# Substitutions in a nanobody against a HeH/LEM domain-containing protein

The starting design was a 121-residue nanobody, modelled with all three CDR loops against helices and loops of a HeH/LEM domain-containing protein from Bacillales. Every structure and outcome here was computed, and none was measured.

Target sequence: MLVEKDGKQIEVTDKAYRVYYQTIGFKPCEEQEPLDLFGLSAEELEEYKVPQLKAFLKQEGIEFDSNAKKEELIALITGEEQNAGE

Starting nanobody: EVQLVESGGGLVQAGGFLRLSCELRGSSLKNYFMAWFRQAPGKEREFVAGMASRPRYAEFVKGRFTISRDNAKSTVYLQMSSLKPEDTAIYFCARRRGLYNAEEPEGIDYWGRGTQVTVSS

Predicted complex (target, then binder):
Amino acid sequence: MLVEKDGKQIEVTDKAYRVYYQTIGFKPCEEQEPLDLFGLSAEELEEYKVPQLKAFLKQEGIEFDSNAKKEELIALITGEEQNAGE
Amino acid sequence: EVQLVESGGGLVQAGGFLRLSCELRGSSLKNYFMAWFRQAPGKEREFVAGMASRPRYAEFVKGRFTISRDNAKSTVYLQMSSLKPEDTAIYFCARRRGLYNAEEPEGIDYWGRGTQVTVSS
Repeated sequence: MLVEKDGKQIEVTDKAYRVYYQTIGFKPCEEQEPLDLFGLSAEELEEYKVPQLKAFLKQEGIEFDSNAKKEELIALITGEEQNAGE
Repeated sequence: EVQLVESGGGLVQAGGFLRLSCELRGSSLKNYFMAWFRQAPGKEREFVAGMASRPRYAEFVKGRFTISRDNAKSTVYLQMSSLKPEDTAIYFCARRRGLYNAEEPEGIDYWGRGTQVTVSS
């Protein structure tokens, strides 16, 4: 499960959350606003990290290869082909 | 060949309801942004609602319309309620791969023929 405190995001087991991280103020990320990258250009999307791009694609129900490179993830979000040098 | 076939338009009194349907032929809805646009006489085509998975709405909708999709039927719906005379327009189904420029007519890959909605006062 994904949990957060003070902008720091970590992945922990449900057990570890219940017995430790909850007691020190971590909260499940489900209570946060969804990431919204809708309408962003490829240039704007380059400012985001791969996990954020994958999370957004998942939220929008757009399939992607788990091993996809950042350029491929951006192209899936925009619908425009990423052509380095072309 | 990809086709978008709209239906469900008609004449309705202000405050009334309509449900528009858009069948996508020749492809599945999967991984596409499906949208409704509208065009009143003398005006430019404008975005109404769209979704890949999560719905998005133009500000003027203000909770009156609901977009939904049925992947098994390859069909997108626009449930319209609390209709006003200013909602009178031809409503077009639209499809785009991807989300950039998806609320602009220039960004749309395929258009339906449109279905007329007329709201009388």

Numbering runs sequentially along each chain rather than following an antibody scheme. In CDR3, Leu99 sat against the target's Phe38, Phe56, Glu60 and Ile62, while Tyr100 lay over Leu40, Ser41 and Thr78. Their backbones hydrogen-bonded to those of target Ile77 and Thr78, respectively. The nanobody's Phe33, Arg56 and Glu103 also gathered around target Phe38. Salt bridges linked nanobody Lys30, Arg54, Arg56 and Arg96 to target Glu63, Glu60, Asp36 and Glu80, in that order.

Each mutant was built on, and compared with, the best design so far, called the current lead.

## 1. S53H

S53H was predicted to be tolerated, leaving the starting design as the current lead. In CDR2, Ser53 had rested against target Glu60 and shared a backbone-to-backbone hydrogen bond with it. Histidine kept the contact but lost the bond, and neighbouring Arg54 lost its bond to the backbone of target Leu35. The site apparently had room for a ring, and those bonds may have contributed little.

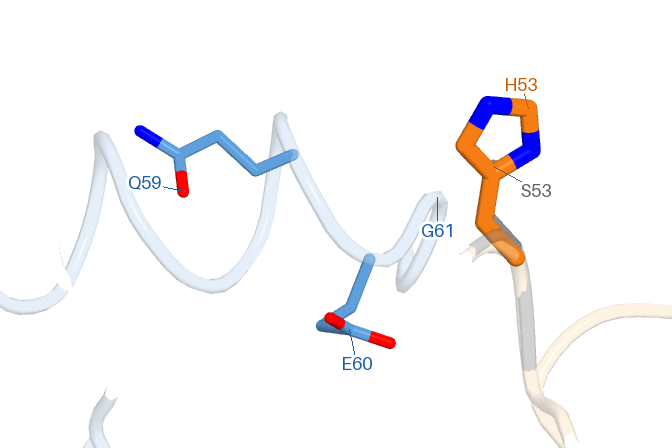
S53H beside target Gln59, Glu60 and Gly61, with the old side chain gray, the new one orange and target residues blue. Only one of the repeated predictions is pictured each time, with dashes for its possible hydrogen bonds; a bond that most other predictions lack is treated as absent in the text.

## 2. A102V

A102V brought a large predicted loss. Ala102 in CDR3 had only grazed target Phe38, yet with valine the nanobody could no longer be placed reliably. A branched side chain may have crowded the residues around that ring or disturbed the loop.

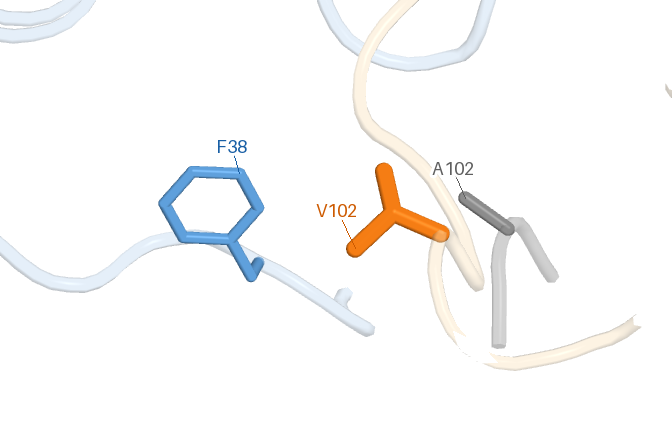
A102V next to target Phe38.

## 3. R54A

With R54A the modelled interaction got stronger, and this mutant became the current lead. Arg54 in CDR2 had formed a salt bridge with target Glu60, leaned on Gln59 and hydrogen-bonded to the Leu35 backbone. Alanine gave these up and bonded to Glu60 through its own backbone.

Nanobody Ser53 also traded its bond with the Glu60 backbone for one from its backbone to the glutamate. In CDR3, Ala102 settled against target Phe38, while Leu99 lost touch with Glu60. Removing the long arginine plausibly let the CDR2 backbone cradle the carboxylate, which can be worth more than a flexible, exposed salt bridge.

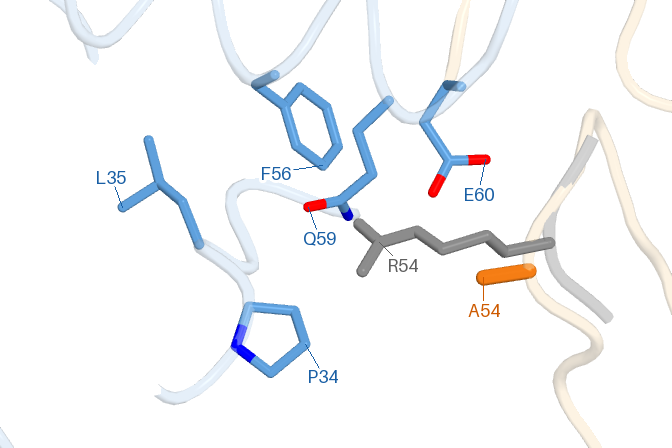
R54A with target Leu35, Phe56, Gln59 and Glu60.

## 4. S53M+G98A+L99T+Y100D

S53M+G98A+L99T+Y100D was predicted to be highly damaging, and no dependable binding mode emerged. In the current lead, Leu99 had contacted target Phe38, Phe56 and Ile62, and Tyr100 had covered Leu40, Ser41, Thr78 and Glu80. Threonine offers less hydrophobic surface, and aspartate would bring negative charge near Glu80. Either could have hurt, but their effects could not be separated from the changes at nanobody positions 53 and 98.

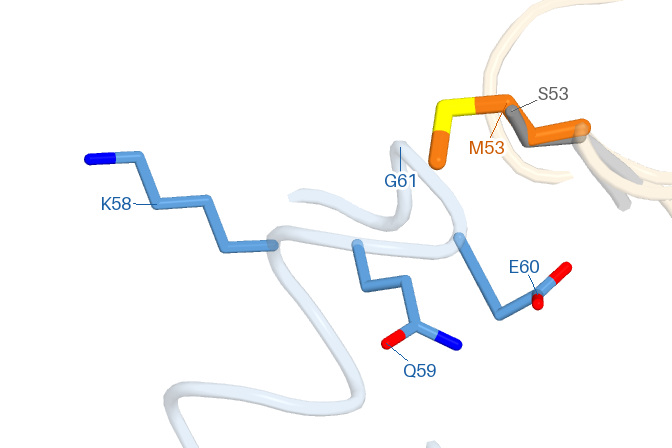
S53M overlaid on the earlier design's pose, near target Lys58, Gln59, Glu60 and Gly61.

## 5. G98S

The modelled interaction got much weaker with G98S. Gly98 in CDR3 had lightly brushed the target stretch from Leu76 to Gly79, and serine left the complex without a convincing arrangement. Glycine fits tight spaces and adopts backbone angles that other residues resist. Either property might have helped nanobody residues 99 and 100 pair with the target backbone.

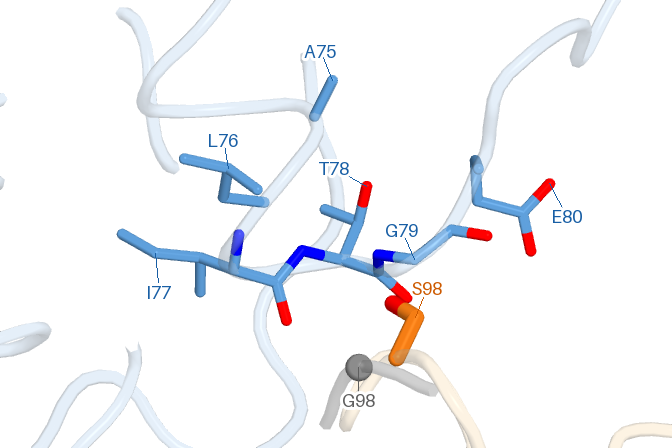
G98S superimposed on the earlier design's pose, alongside target Ala75 through Glu80.

## 6. S53V

S53V gave a predicted loss. Like serine, valine touched target Glu60 and hydrogen-bonded to it through the backbone, so the contacts did not explain the result. Since the larger histidine had been tolerated earlier, branching close to the backbone seemed a likelier problem than size.

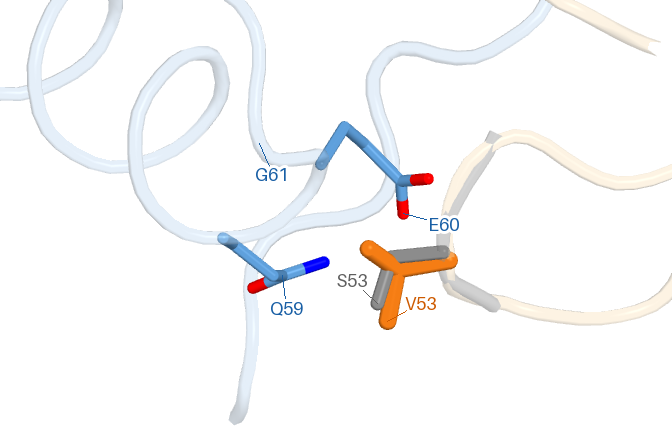
S53V facing target Gln59, Glu60 and Gly61.

## 7. A52K+R97Q+L99Y+E103D

A steep predicted loss followed A52K+R97Q+L99Y+E103D, and the nanobody's position became uncertain. Its Ala52 had made only slight contact with target Glu60, as had Arg97 with Thr78 and Gly79, while Leu99 and Glu103 had both pressed on Phe38. Tyrosine might have pushed a hydroxyl into the hydrophobic patch, or lysine might have crowded CDR2, but no single substitution could be blamed.

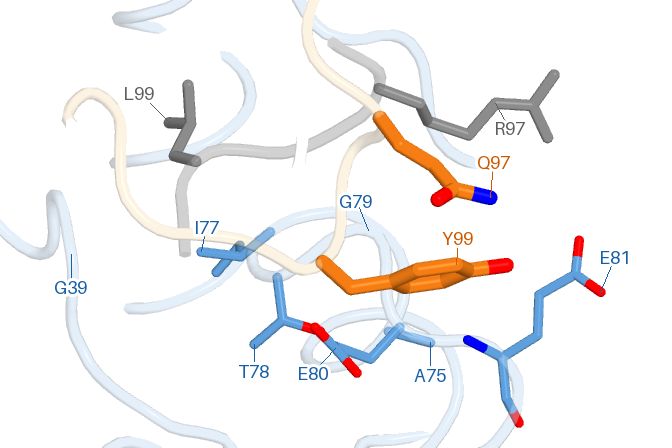
L99Y and R97Q laid onto the earlier design's pose, with target Gly39, Ile77, Thr78, Gly79 and Glu80.

## 8. G98N

G98N was predicted to be severely damaging. Where glycine had skimmed target Leu76 through Gly79, asparagine yielded no trustworthy complex. Asparagine can often stand in for glycine in unusual turns, so this result, together with that of serine, suggested there was little room for a side chain.

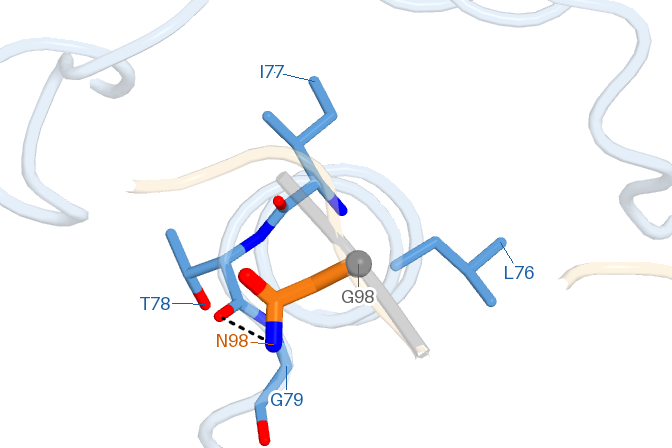
G98N beside target Leu76, Ile77, Thr78 and Gly79.

## 9. N31Y

N31Y made the modelled interaction far weaker. Asn31 in CDR1 had lain against target Glu63 and hydrogen-bonded to both its backbone and its side chain. With tyrosine, no reliable placement remained. A short amide suits such close polar pairing, which a long aromatic side chain probably could not reproduce.

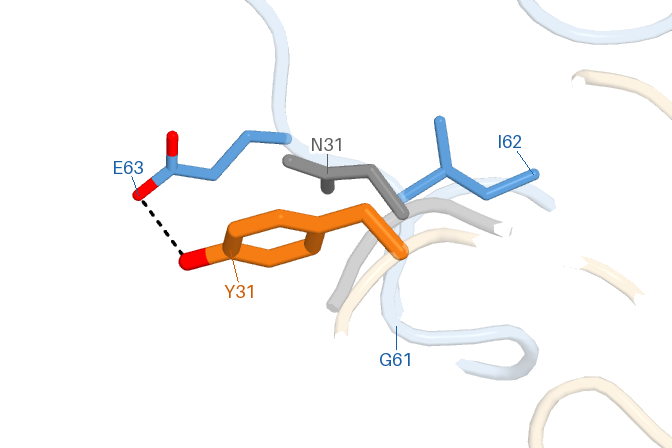
N31Y near target Gly61, Ile62 and Glu63.

## 10. K30G+A52L+A54R+A102P

K30G+A52L+A54R+A102P produced a large predicted loss, with no well-defined complex. The mutant removed the lysine that paired with target Glu63, enlarged nanobody residue 52 near target Glu60, and reversed the favourable R54A. It also put a rigid proline where Ala102 had met target Phe38. Each was a plausible cost, though their shares were unknown.

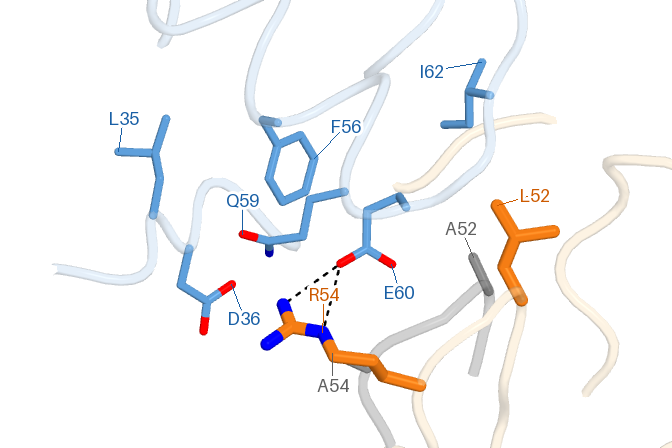
A54R and A52L among target Leu35, Asp36, Phe56, Gln59, Glu60 and Ile62.

## 11. L99F

L99F was predicted to be advantageous and joined R54A in the current lead. Phenylalanine kept leucine's contacts with target Phe38, Phe56 and Ile62 and also reached Glu60 and Ile77. Its backbone stayed bonded to target Ile77, while a bond to Thr78 replaced one to Gly39. The larger, flat ring probably filled the hydrophobic patch more completely, with the target's phenylalanines as aromatic partners.

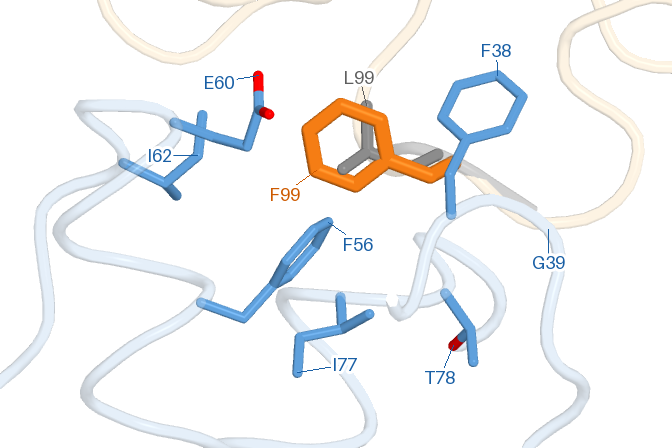
L99F amid target Phe38, Phe56, Glu60, Ile62, Ile77 and Thr78.

## 12. K30S+A52L+A54R+F99L

With K30S+A52L+A54R+F99L, the modelled interaction weakened sharply and no credible docking arrangement remained. This mutant undid both substitutions carried so far, removed the salt bridge from Lys30 to target Glu63, and added bulk where Ala52 had grazed target Glu60 and Ile62. The reversions were reasonable suspects, although the other changes could also have contributed.

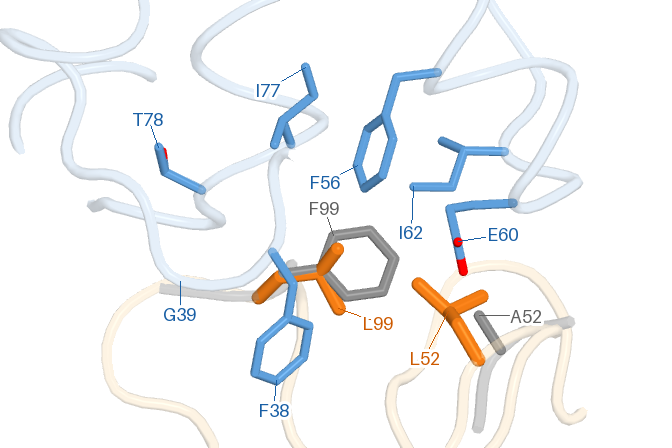
F99L and A52L with target Phe38, Phe56, Glu60, Ile62 and Ile77.

## 13. K30Q+S53H+R96K+E103R

K30Q+S53H+R96K+E103R delivered a predicted gain, and all four substitutions entered the current lead. Gln30 lost lysine's salt bridge with target Glu63 but stayed against that residue and added a hydrogen bond to the Gly61 backbone. His53 retained serine's contacts with target Glu60. Lys96 only brushed target Thr78, whose backbone the arginine had hydrogen-bonded, and Arg103 rested on target Phe38 as glutamate had. Elsewhere, nanobody Arg56 gained a salt bridge with target Glu60.

The nanobody also became more positive overall, which may have suited this acidic surface. Because the substitutions arrived together, none could be credited individually.

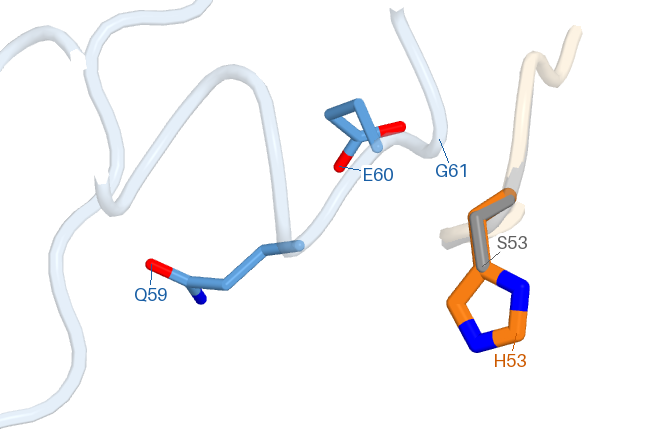
S53H alongside target Gln59, Glu60 and Gly61.

## 14. R97K+G98Y+F99E+D109N

R97K+G98Y+F99E+D109N was predicted to be very damaging, leaving the binding mode unresolved. In the current lead, Arg97 had touched and hydrogen-bonded to target Gln82, and Asp109 had just reached Asn83. Those contacts may have suffered, but the other substitutions looked chemically harsher: tyrosine replaced the sensitive Gly98, and glutamate put a charge where Phe99 had filled the hydrophobic patch. The mutant did not distinguish among these explanations.

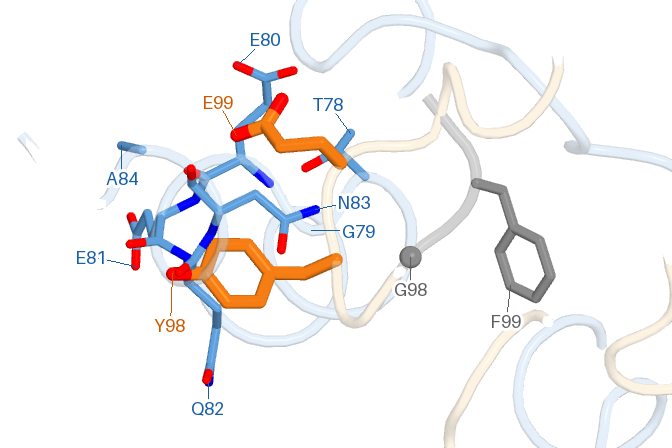
F99E and G98Y overlaid on the earlier design's pose, with target Thr78 through Ala84.

## 15. F99L

On its own, F99L caused a large predicted loss. Leucine still met target Phe38 and Phe56 and kept the backbone bond to Ile77. However, it lost the packing against Glu60, Ile62 and Ile77, along with the backbone bond to Thr78. This isolated reversion supported the idea that the patch was better filled by an aromatic ring.

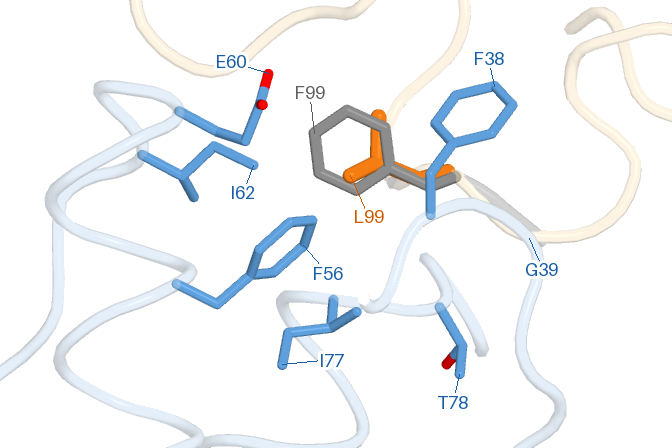
F99L surrounded by target Phe38, Phe56, Glu60, Ile62, Ile77 and Thr78.

## 16. K96L

K96L left the modelled interaction much weaker. Lys96 in CDR3 had made only glancing contact with target Thr78, and leucine made no consistent contact, a difference too small to explain the outcome. The positive charge may have attracted the acidic target from a distance, or the side chain may have supported the loop's shape.

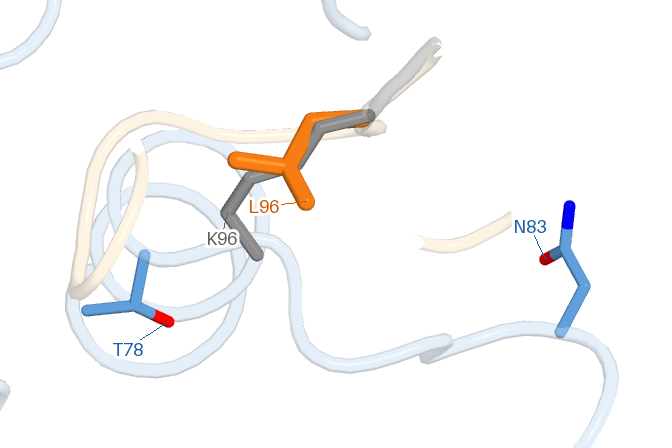
K96L near target Thr78 and Asn83.

## 17. K96F

A large predicted loss came with K96F as well. Phenylalanine gave up lysine's light touch on target Thr78 and found no lasting partner. Arginine and lysine had both served in leads, whereas both hydrophobic replacements fared badly, suggesting a preference for a flexible, positive side chain.

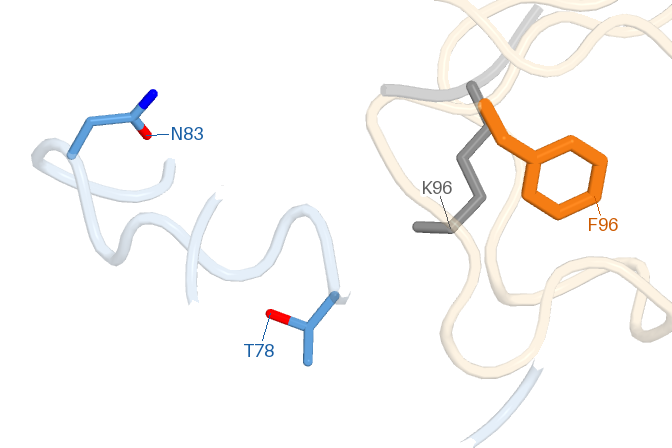
K96F with target Thr78 and Asn83.

## The final design and what the target wants

The best design overall was mutant 13, carrying K30Q+S53H+R54A+R96K+L99F+E103R. Its modelled interaction was far stronger than that of the starting design, and its interface was predicted with confidence.

Final nanobody: EVQLVESGGGLVQAGGFLRLSCELRGSSLQNYFMAWFRQAPGKEREFVAGMAHAPRYAEFVKGRFTISRDNAKSTVYLQMSSLKPEDTAIYFCARKRGFYNAREPEGIDYWGRGTQVTVSS

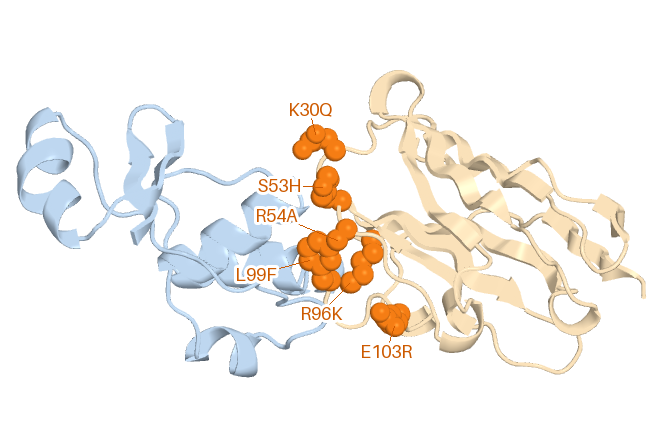
The whole final complex, with the target pale blue, the nanobody pale orange and side chains that differ from the start as orange spheres.

The predictions favoured an interface centred on CDR3, with phenylalanine at position 99 filling the patch formed by target Phe38, Phe56, Ile62 and Ile77. On either side, the best design kept Gly98 close to the target and Tyr100 across Leu40, Ser41, Thr78 and Glu80, with the loop's backbone paired to Ile77 and Thr78. Nanobody Phe33, Arg56, Arg103 and a small Ala102 surrounded target Phe38, although Phe33 and Arg56 were never varied.

Around that centre, the models favoured polar partners for the target's acidic residues. These were a short amide at nanobody position 31 for Glu63, alanine at 54 with its backbone bonded to Glu60, and Arg56 bridging Asp36 and Glu60. Position 96 did best with a positive side chain, position 53 accepted serine or histidine, and position 30 carried either lysine or glutamine in the leads.

The predictions argued against adding a side chain at 98, using valine at 53 or 102, placing tyrosine at 31, restoring arginine at 54, making 96 hydrophobic, or shrinking Phe99 back to leucine.